A Minibinder Walk-Through: Reading Edits Against a Pontibacter Transcriptional Regulator

The target is a transcriptional regulator from Pontibacter, and the sequence used may be just one domain of it.

Target sequence: MECPTQPLLWFFTAIRRDPRIGPSHIALYAALYRRWLEQAGTDPVLGYSHELMPAAKLCSSGTYHRVLRELHAYGYVRYVPSYNRLRPSQIFLHPESRGRK

The binder is a minibinder of 94 residues.

Starting binder sequence: DKNKVKDILIQRNKEYGGRHMRVIFFYEDGSRNSAWLIFKTKKEAEKAKEIIEREARGKSAREVAKLIKKKFPNADIELFIRENGKYTTEEIKQ

Every structure and every binding effect described here was calculated; none was measured at the bench.

The target site is a mixed surface. Two helices contribute Glu38, Gln39, His50 and Glu51, and strands contribute Leu46, Arg78, Gln90 and Phe92. Loops supply the rest: the stretch from Ala40 to Pro44, then Tyr48, the run from Arg85 to Pro88, and Glu2, His94 and Glu96. So the target offers greasy patches, exposed backbone and several charges, many of them negative.

The starting binder meets this surface mainly with its strands. In the model, binder Trp36 lies against target Leu46 and Tyr48, while binder Arg22 hydrogen-bonds to target Gln39 and to the backbone of Pro44. Binder Phe26 rests on target Ala40, and binder Phe80 sits against Pro44 and Gln90. At one edge, binder Tyr87 touches target Asp43 and Phe92. Each step below edits the incumbent, meaning the best design so far, and is judged against it.

The first step makes two edits, His20 to Arg and Ser34 to Ala, both on binder strands. Together they are predicted to weaken binding, so the starting design remains the incumbent. His20 had hydrogen-bonded to target Tyr48, while Ser34 only grazed Thr42 and Asp43. The model does not settle on a placement for the edited binder, so its new contacts can't be read. The longer, charged Arg may fit poorly beside Tyr48, but the two edits are not separated.

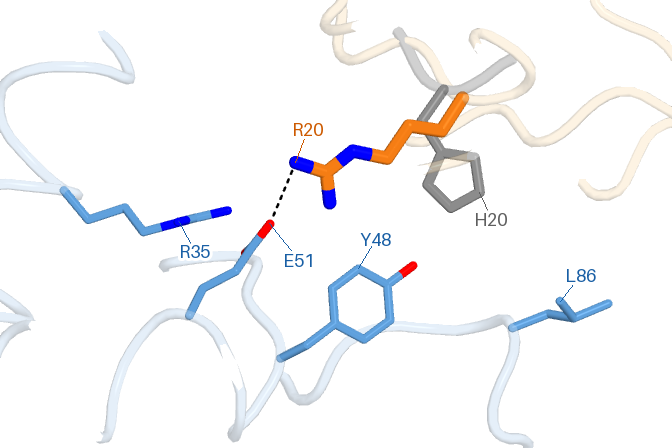
Close-up of His20 to Arg, with the old side chain in gray, the new one in orange, and target residues Arg35, Tyr48, Glu51 and Leu86 in blue. Throughout, dashed lines are the polar contacts of just the one model drawn; the description keeps to bonds found in a majority of the models.

The next step pairs Arg22 to Val with Phe80 to Trp. The pair is predicted to weaken binding by a wide margin, and the incumbent stands. Arg22 had reached target Gln39, Leu46 and the backbone of Pro44, and Phe80 had lain against Pro44 and Gln90. Again the modelled placement is unsettled. Trp is bulkier than Phe and may crowd the space at Pro44, yet nothing here shows which edit does the harm.

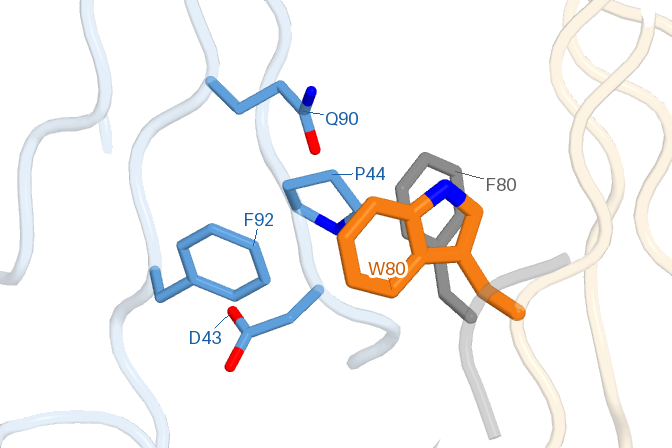
Close-up of Phe80 to Trp, with target residues Asp43, Pro44, Gln90 and Phe92.

Now Trp36 becomes Leu and Tyr87 becomes Glu. Weaker binding is predicted, and the incumbent is kept. Before the edits, Trp36 covered target Leu46 and Tyr48, and Tyr87 touched Asp43 and Phe92; afterward, no dependable placement emerges. One likely factor is that Leu has much less surface than Trp to lay over the target, though Glu87 could equally be to blame.

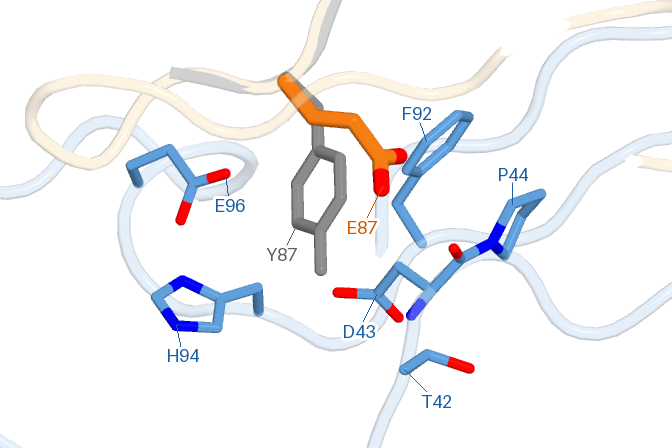
Close-up of Tyr87 to Glu, the variant laid onto the earlier design's pose, with target residues Thr42, Asp43, Pro44, Phe92, His94 and Glu96.

Two edits come next: Arg12 to Met and Tyr87 to Asn. This pair is predicted to strengthen binding, and the design carrying both becomes the incumbent. Residue 12 has no lasting contact with the target before or after. Asn87 keeps the contact with target Phe92 but gives up the one with Asp43, and binder Tyr16 now also touches His50. The contacts point toward position 87, where a smaller side chain may suit the edge better, but the pair alone cannot prove it.

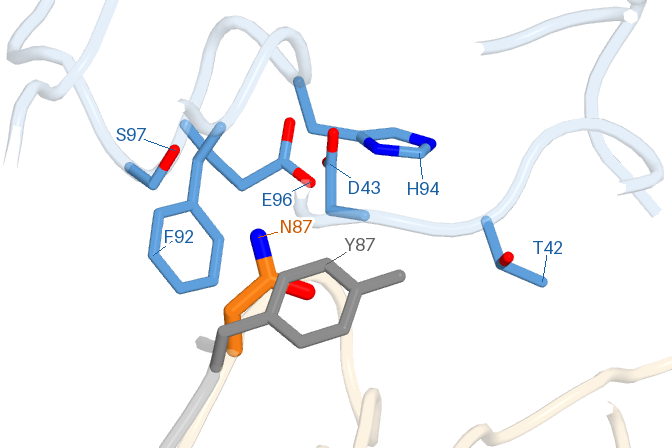
Close-up of Tyr87 to Asn, with target residues Thr42, Asp43, Phe92, His94, Glu96 and Ser97.

Asn13 to Pro is a single edit on the binder's first strand. Predicted binding is about the same, so the incumbent does not change. That is surprising on contacts alone. Asn13 had touched target Tyr48 and hydrogen-bonded to Glu51, and Pro13 does neither with any consistency. Binder Arg22 also loses its hydrogen bond to the backbone of Pro44. The contacts do not explain why these losses cost so little.

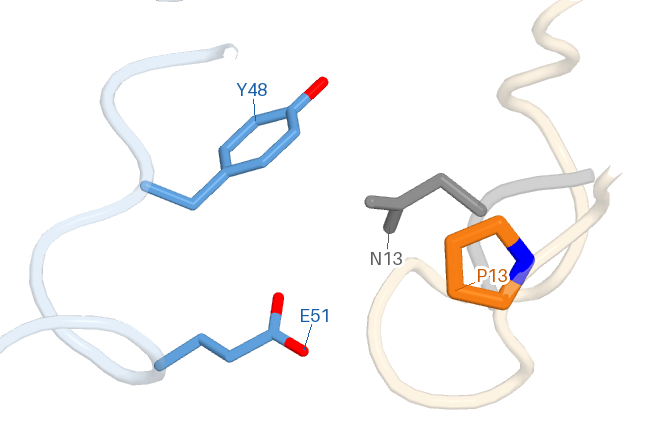
Close-up of Asn13 to Pro, with target residues Tyr48 and Glu51.

In the following step, Phe26 to Tyr adds one hydroxyl group to a ring in the middle of a strand. It is predicted to weaken binding, and the incumbent holds. Both side chains rest on target Ala40, so the main contact survives, although binder Asn87 loses its touch on Phe92. A plausible reason is that the added polar group gains nothing from Ala40, whose side chain is small and nonpolar.

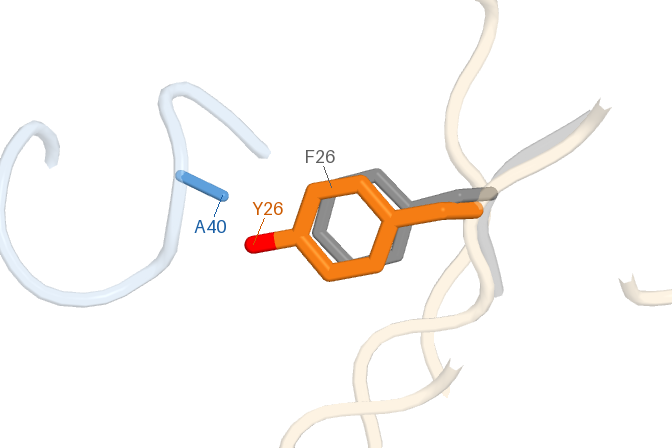
Close-up of Phe26 to Tyr, with target residue Ala40.

Arg82 to Asn changes a charged residue on the fourth strand. The edit is predicted to weaken binding and is not carried forward. Arg82 had formed a salt bridge with target Glu2 and lain against His94; Asn82 has no lasting contact. Binder Tyr16 also loses its contact with His50. Asn carries no charge, so it cannot replace the salt bridge, which probably accounts for part of the loss.

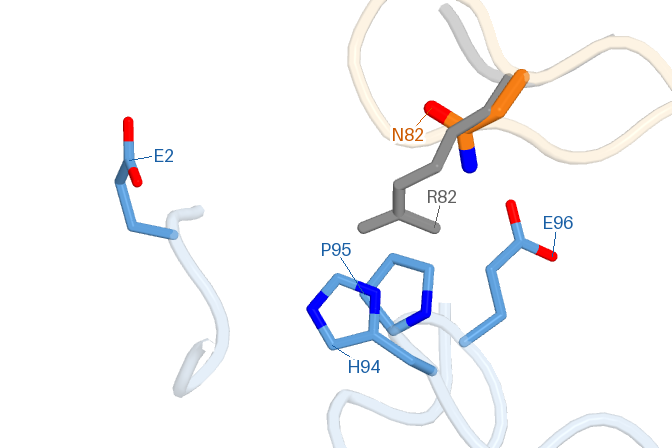
Close-up of Arg82 to Asn, with target residues Glu2, His94, Pro95 and Glu96.

Another arginine is edited next, Arg32 to Trp on the third strand. Much weaker binding is predicted, and the incumbent stays. Arg32 had hydrogen-bonded to the backbone of target Ala40 while lying against Ala40 and Thr42. With Trp32 the modelled placement becomes unreliable. Trp is bulky and rigid, and may be a poor substitute for a long, flexible side chain on this loop.

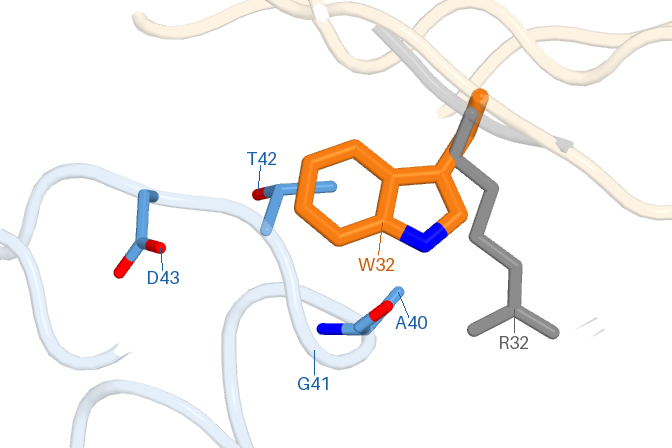
Close-up of Arg32 to Trp, the variant laid onto the earlier design's pose, with target residues Ala40, Gly41, Thr42 and Asp43.

The edit here is Arg22 to Leu, made alone. It is predicted to strengthen binding, and the design with Leu22 becomes the incumbent. On paper it gives something up: the hydrogen bonds to target Gln39 and to the backbone of Pro44 both vanish. What remains is the packing against Gln39 and Leu46. Leu is greasy, like Leu46, and burying it should cost less than burying a charge, which may outweigh the lost hydrogen bonds.

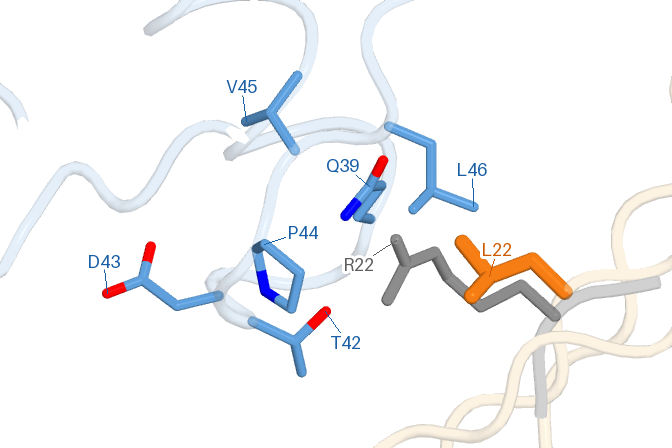
Close-up of Arg22 to Leu, with target residues Gln39, Thr42, Asp43, Pro44, Val45 and Leu46.

Position 22 is edited again, this time Leu22 to Ser. Predicted binding becomes far weaker, so Leu22 stays in the incumbent. Ser22 only grazes target Leu46 and no longer covers Gln39. Elsewhere, binder Arg32 picks up a contact with Thr42, while binder Asn13 loses its hydrogen bond to Glu51. Ser is small and polar, so it probably leaves the greasy surface of Leu46 poorly covered.

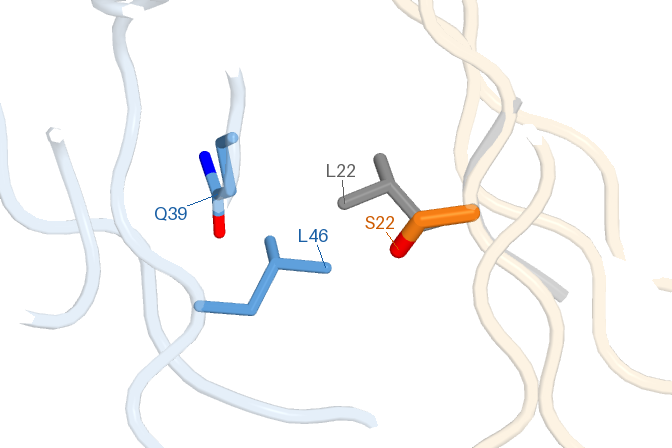
Close-up of Leu22 to Ser, with target residues Gln39 and Leu46.

Asn87 to Tyr restores the residue the starting design had at this position. By itself, the edit is predicted to weaken binding, and the incumbent keeps Asn87. Yet Tyr87 looks busier: its side chain hydrogen-bonds to the backbone of target Asp43 and packs against Asp43 and Phe92, and binder Asp76 now touches Arg87. What disappears is a hydrogen bond from the backbone of binder residue 87 to Glu96. That loss may matter, but the contacts do not clearly explain the result.

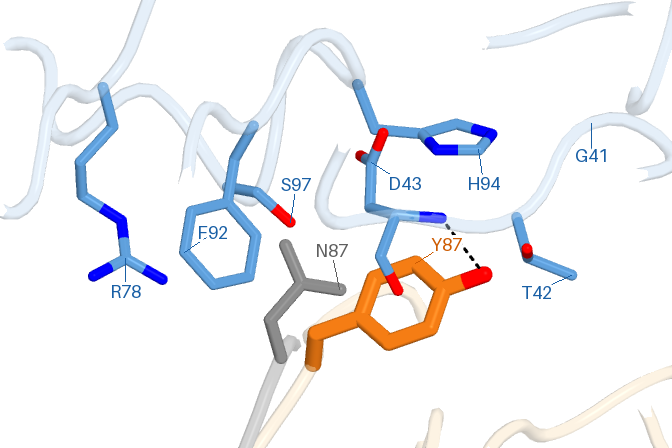
Close-up of Asn87 to Tyr, with target residues Gly41, Thr42, Asp43, Arg78, Phe92, His94 and Ser97.

Asp76 to Met and Arg82 to Tyr are made together on the fourth strand. The pair is predicted to weaken binding severely, and neither edit is kept. Asp76 had only brushed target Arg87, whereas Arg82 held its salt bridge with Glu2 and its contact with His94. The new placement is unclear. Tyr, like Asn, has no positive charge to offer Glu2, which may be part of the problem, though the share due to Met76 is unknown.

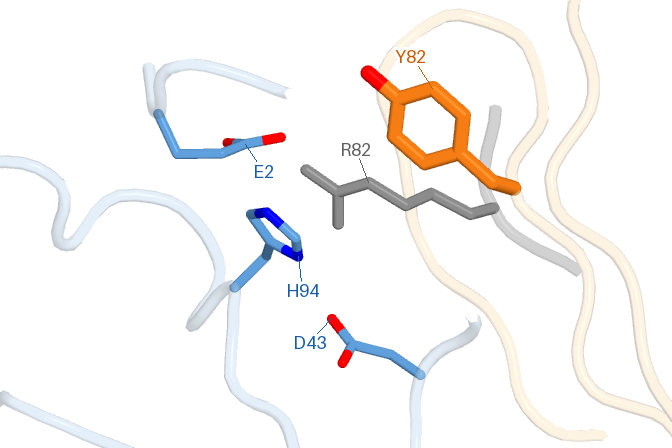
Close-up of Arg82 to Tyr, the variant laid onto the earlier design's pose, with target residues Glu2, Asp43 and His94.

Trp36 to Leu now appears without a companion edit. Its predicted effect is a large loss of binding, and the incumbent is unchanged. Trp36 had packed against target Leu46, Arg87 and Pro88 and hydrogen-bonded to Tyr48. In the variant the binder is modelled in a different pose, with Leu36 against Phe12 instead. Leu is smaller and cannot form that side-chain hydrogen bond, so it may not hold the original arrangement in place.

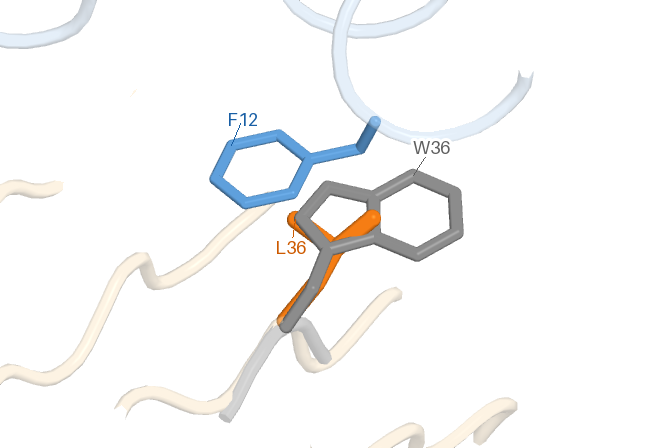
Close-up of Trp36 to Leu, the old binder laid onto the new pose, with target residue Phe12.

The next pair is Glu15 to Asp and Gly85 to Asp, both in binder loops. Weaker binding is predicted, and the incumbent remains. Asp15 hydrogen-bonds to target His50, where Glu15 had packed against it, and both lie close to the like charge of Glu51. Residue 85 only skims Glu96 in either form. Farther away, binder Arg32, Trp36 and Ile38 gain contacts with Thr42, Tyr48 and Leu86, while Asn13 loses Tyr48, Leu22 loses Leu46 and Glu78 loses its hydrogen bond to Gln90. A new negative charge near Glu96 may be unwelcome, but the edits are not separated.

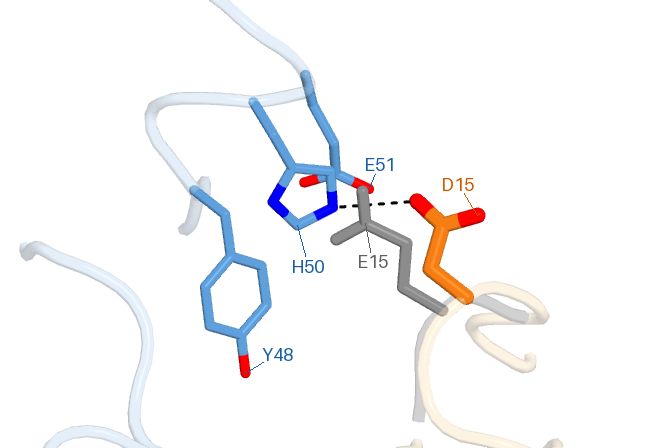
Close-up of Glu15 to Asp, with target residues Tyr48, His50 and Glu51.

Asn13 to Gln lengthens the side chain while keeping its chemical group. Despite that similarity, it is predicted to weaken binding greatly, and Asn13 stays. Asn13 had touched target Tyr48 and hydrogen-bonded to Glu51; the variant has no clear placement. The extra length may be hard to fit here, which would also be compatible with the compact Pro13 having cost little in the earlier incumbent.

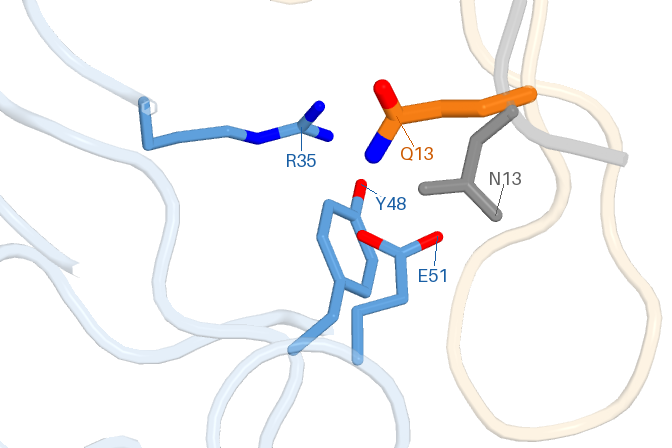
Close-up of Asn13 to Gln, the variant laid onto the earlier design's pose, with target residues Tyr48 and Glu51 and nearby Arg35.

Ile38 to Leu is a conservative edit on the third strand. Predicted binding stays about level, so the incumbent is retained. Ile38 had skimmed target Leu86 and Arg87, and Leu38 skims only Leu86. The two side chains are equally greasy and nearly the same size, which fits the small effect.

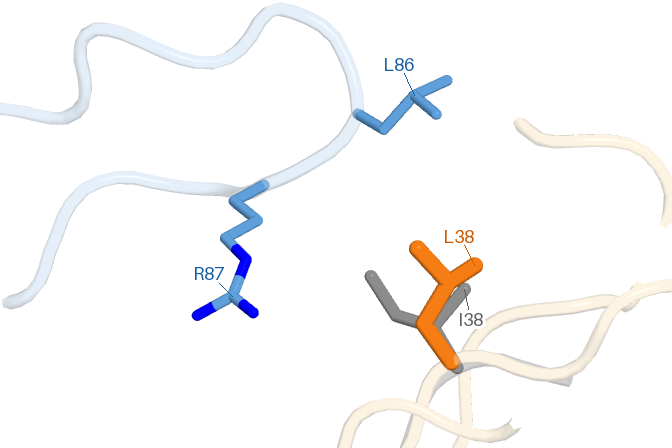
Close-up of Ile38 to Leu, with target residues Leu86 and Arg87.

That was the last step. The best design is the incumbent that came from Arg22 to Leu, and it differs from the start by Arg12 to Met, Arg22 to Leu and Tyr87 to Asn. It is predicted to bind far more strongly than the starting design, and its modelled interface is well defined.

Final binder sequence: DKNKVKDILIQMNKEYGGRHMLVIFFYEDGSRNSAWLIFKTKKEAEKAKEIIEREARGKSAREVAKLIKKKFPNADIELFIRENGKNTTEEIKQ

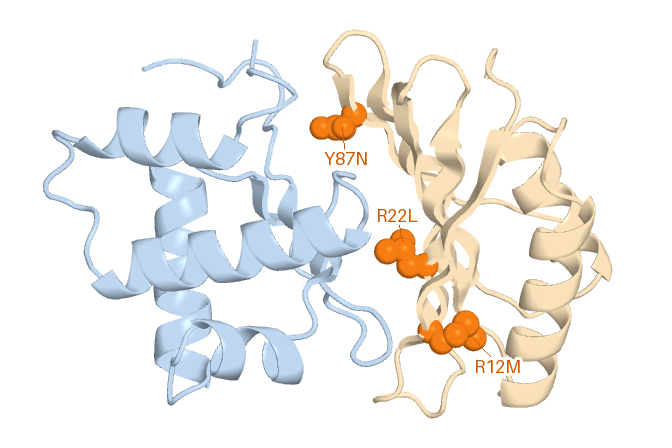
The whole final complex, with the target in pale blue, the binder in pale orange, and the side chains that differ from the start as orange spheres.

What does this target want from a binder? The predictions favor a greasy, well-fitted center. Position 22 does best with Leu, which covers target Gln39 and Leu46; Arg is weaker there and Ser much weaker, while Val was tried only alongside another edit. Position 36 calls for Trp, whose broad ring system spans Leu46, Arg87 and Pro88 and whose hydrogen bond reaches Tyr48. Leu fared badly there, both in a pair and alone. Position 26 favors plain Phe over Tyr against Ala40.

Around that center, particular polar partners matter. Arg32 suits the exposed backbone of target Ala40, and Trp is a poor replacement. Arg82 suits Glu2 and His94: Asn weakens predicted binding by itself, and Tyr did so as part of a pair. At the Phe92 edge, Asn87 is preferred to Tyr, although the contacts do not fully say why. Position 13 keeps Asn or, in the earlier incumbent, tolerates Pro, but not Gln. Position 38 accepts either Ile or Leu.

Other conclusions are looser. His20, Phe80, Glu15 and Asp76 were changed only alongside other edits, so keeping them is cautious rather than proven, and the benefit of Met12 was never isolated. The predictions advise against putting a small polar residue over Leu46, shrinking Trp36, or removing the positive charge that faces Glu2. They also suggest, with less certainty, not adding negative charge near Glu96. Finally, counting contacts is not enough: Leu22 improved the prediction while losing hydrogen bonds, and Tyr87 weakened it while gaining contacts.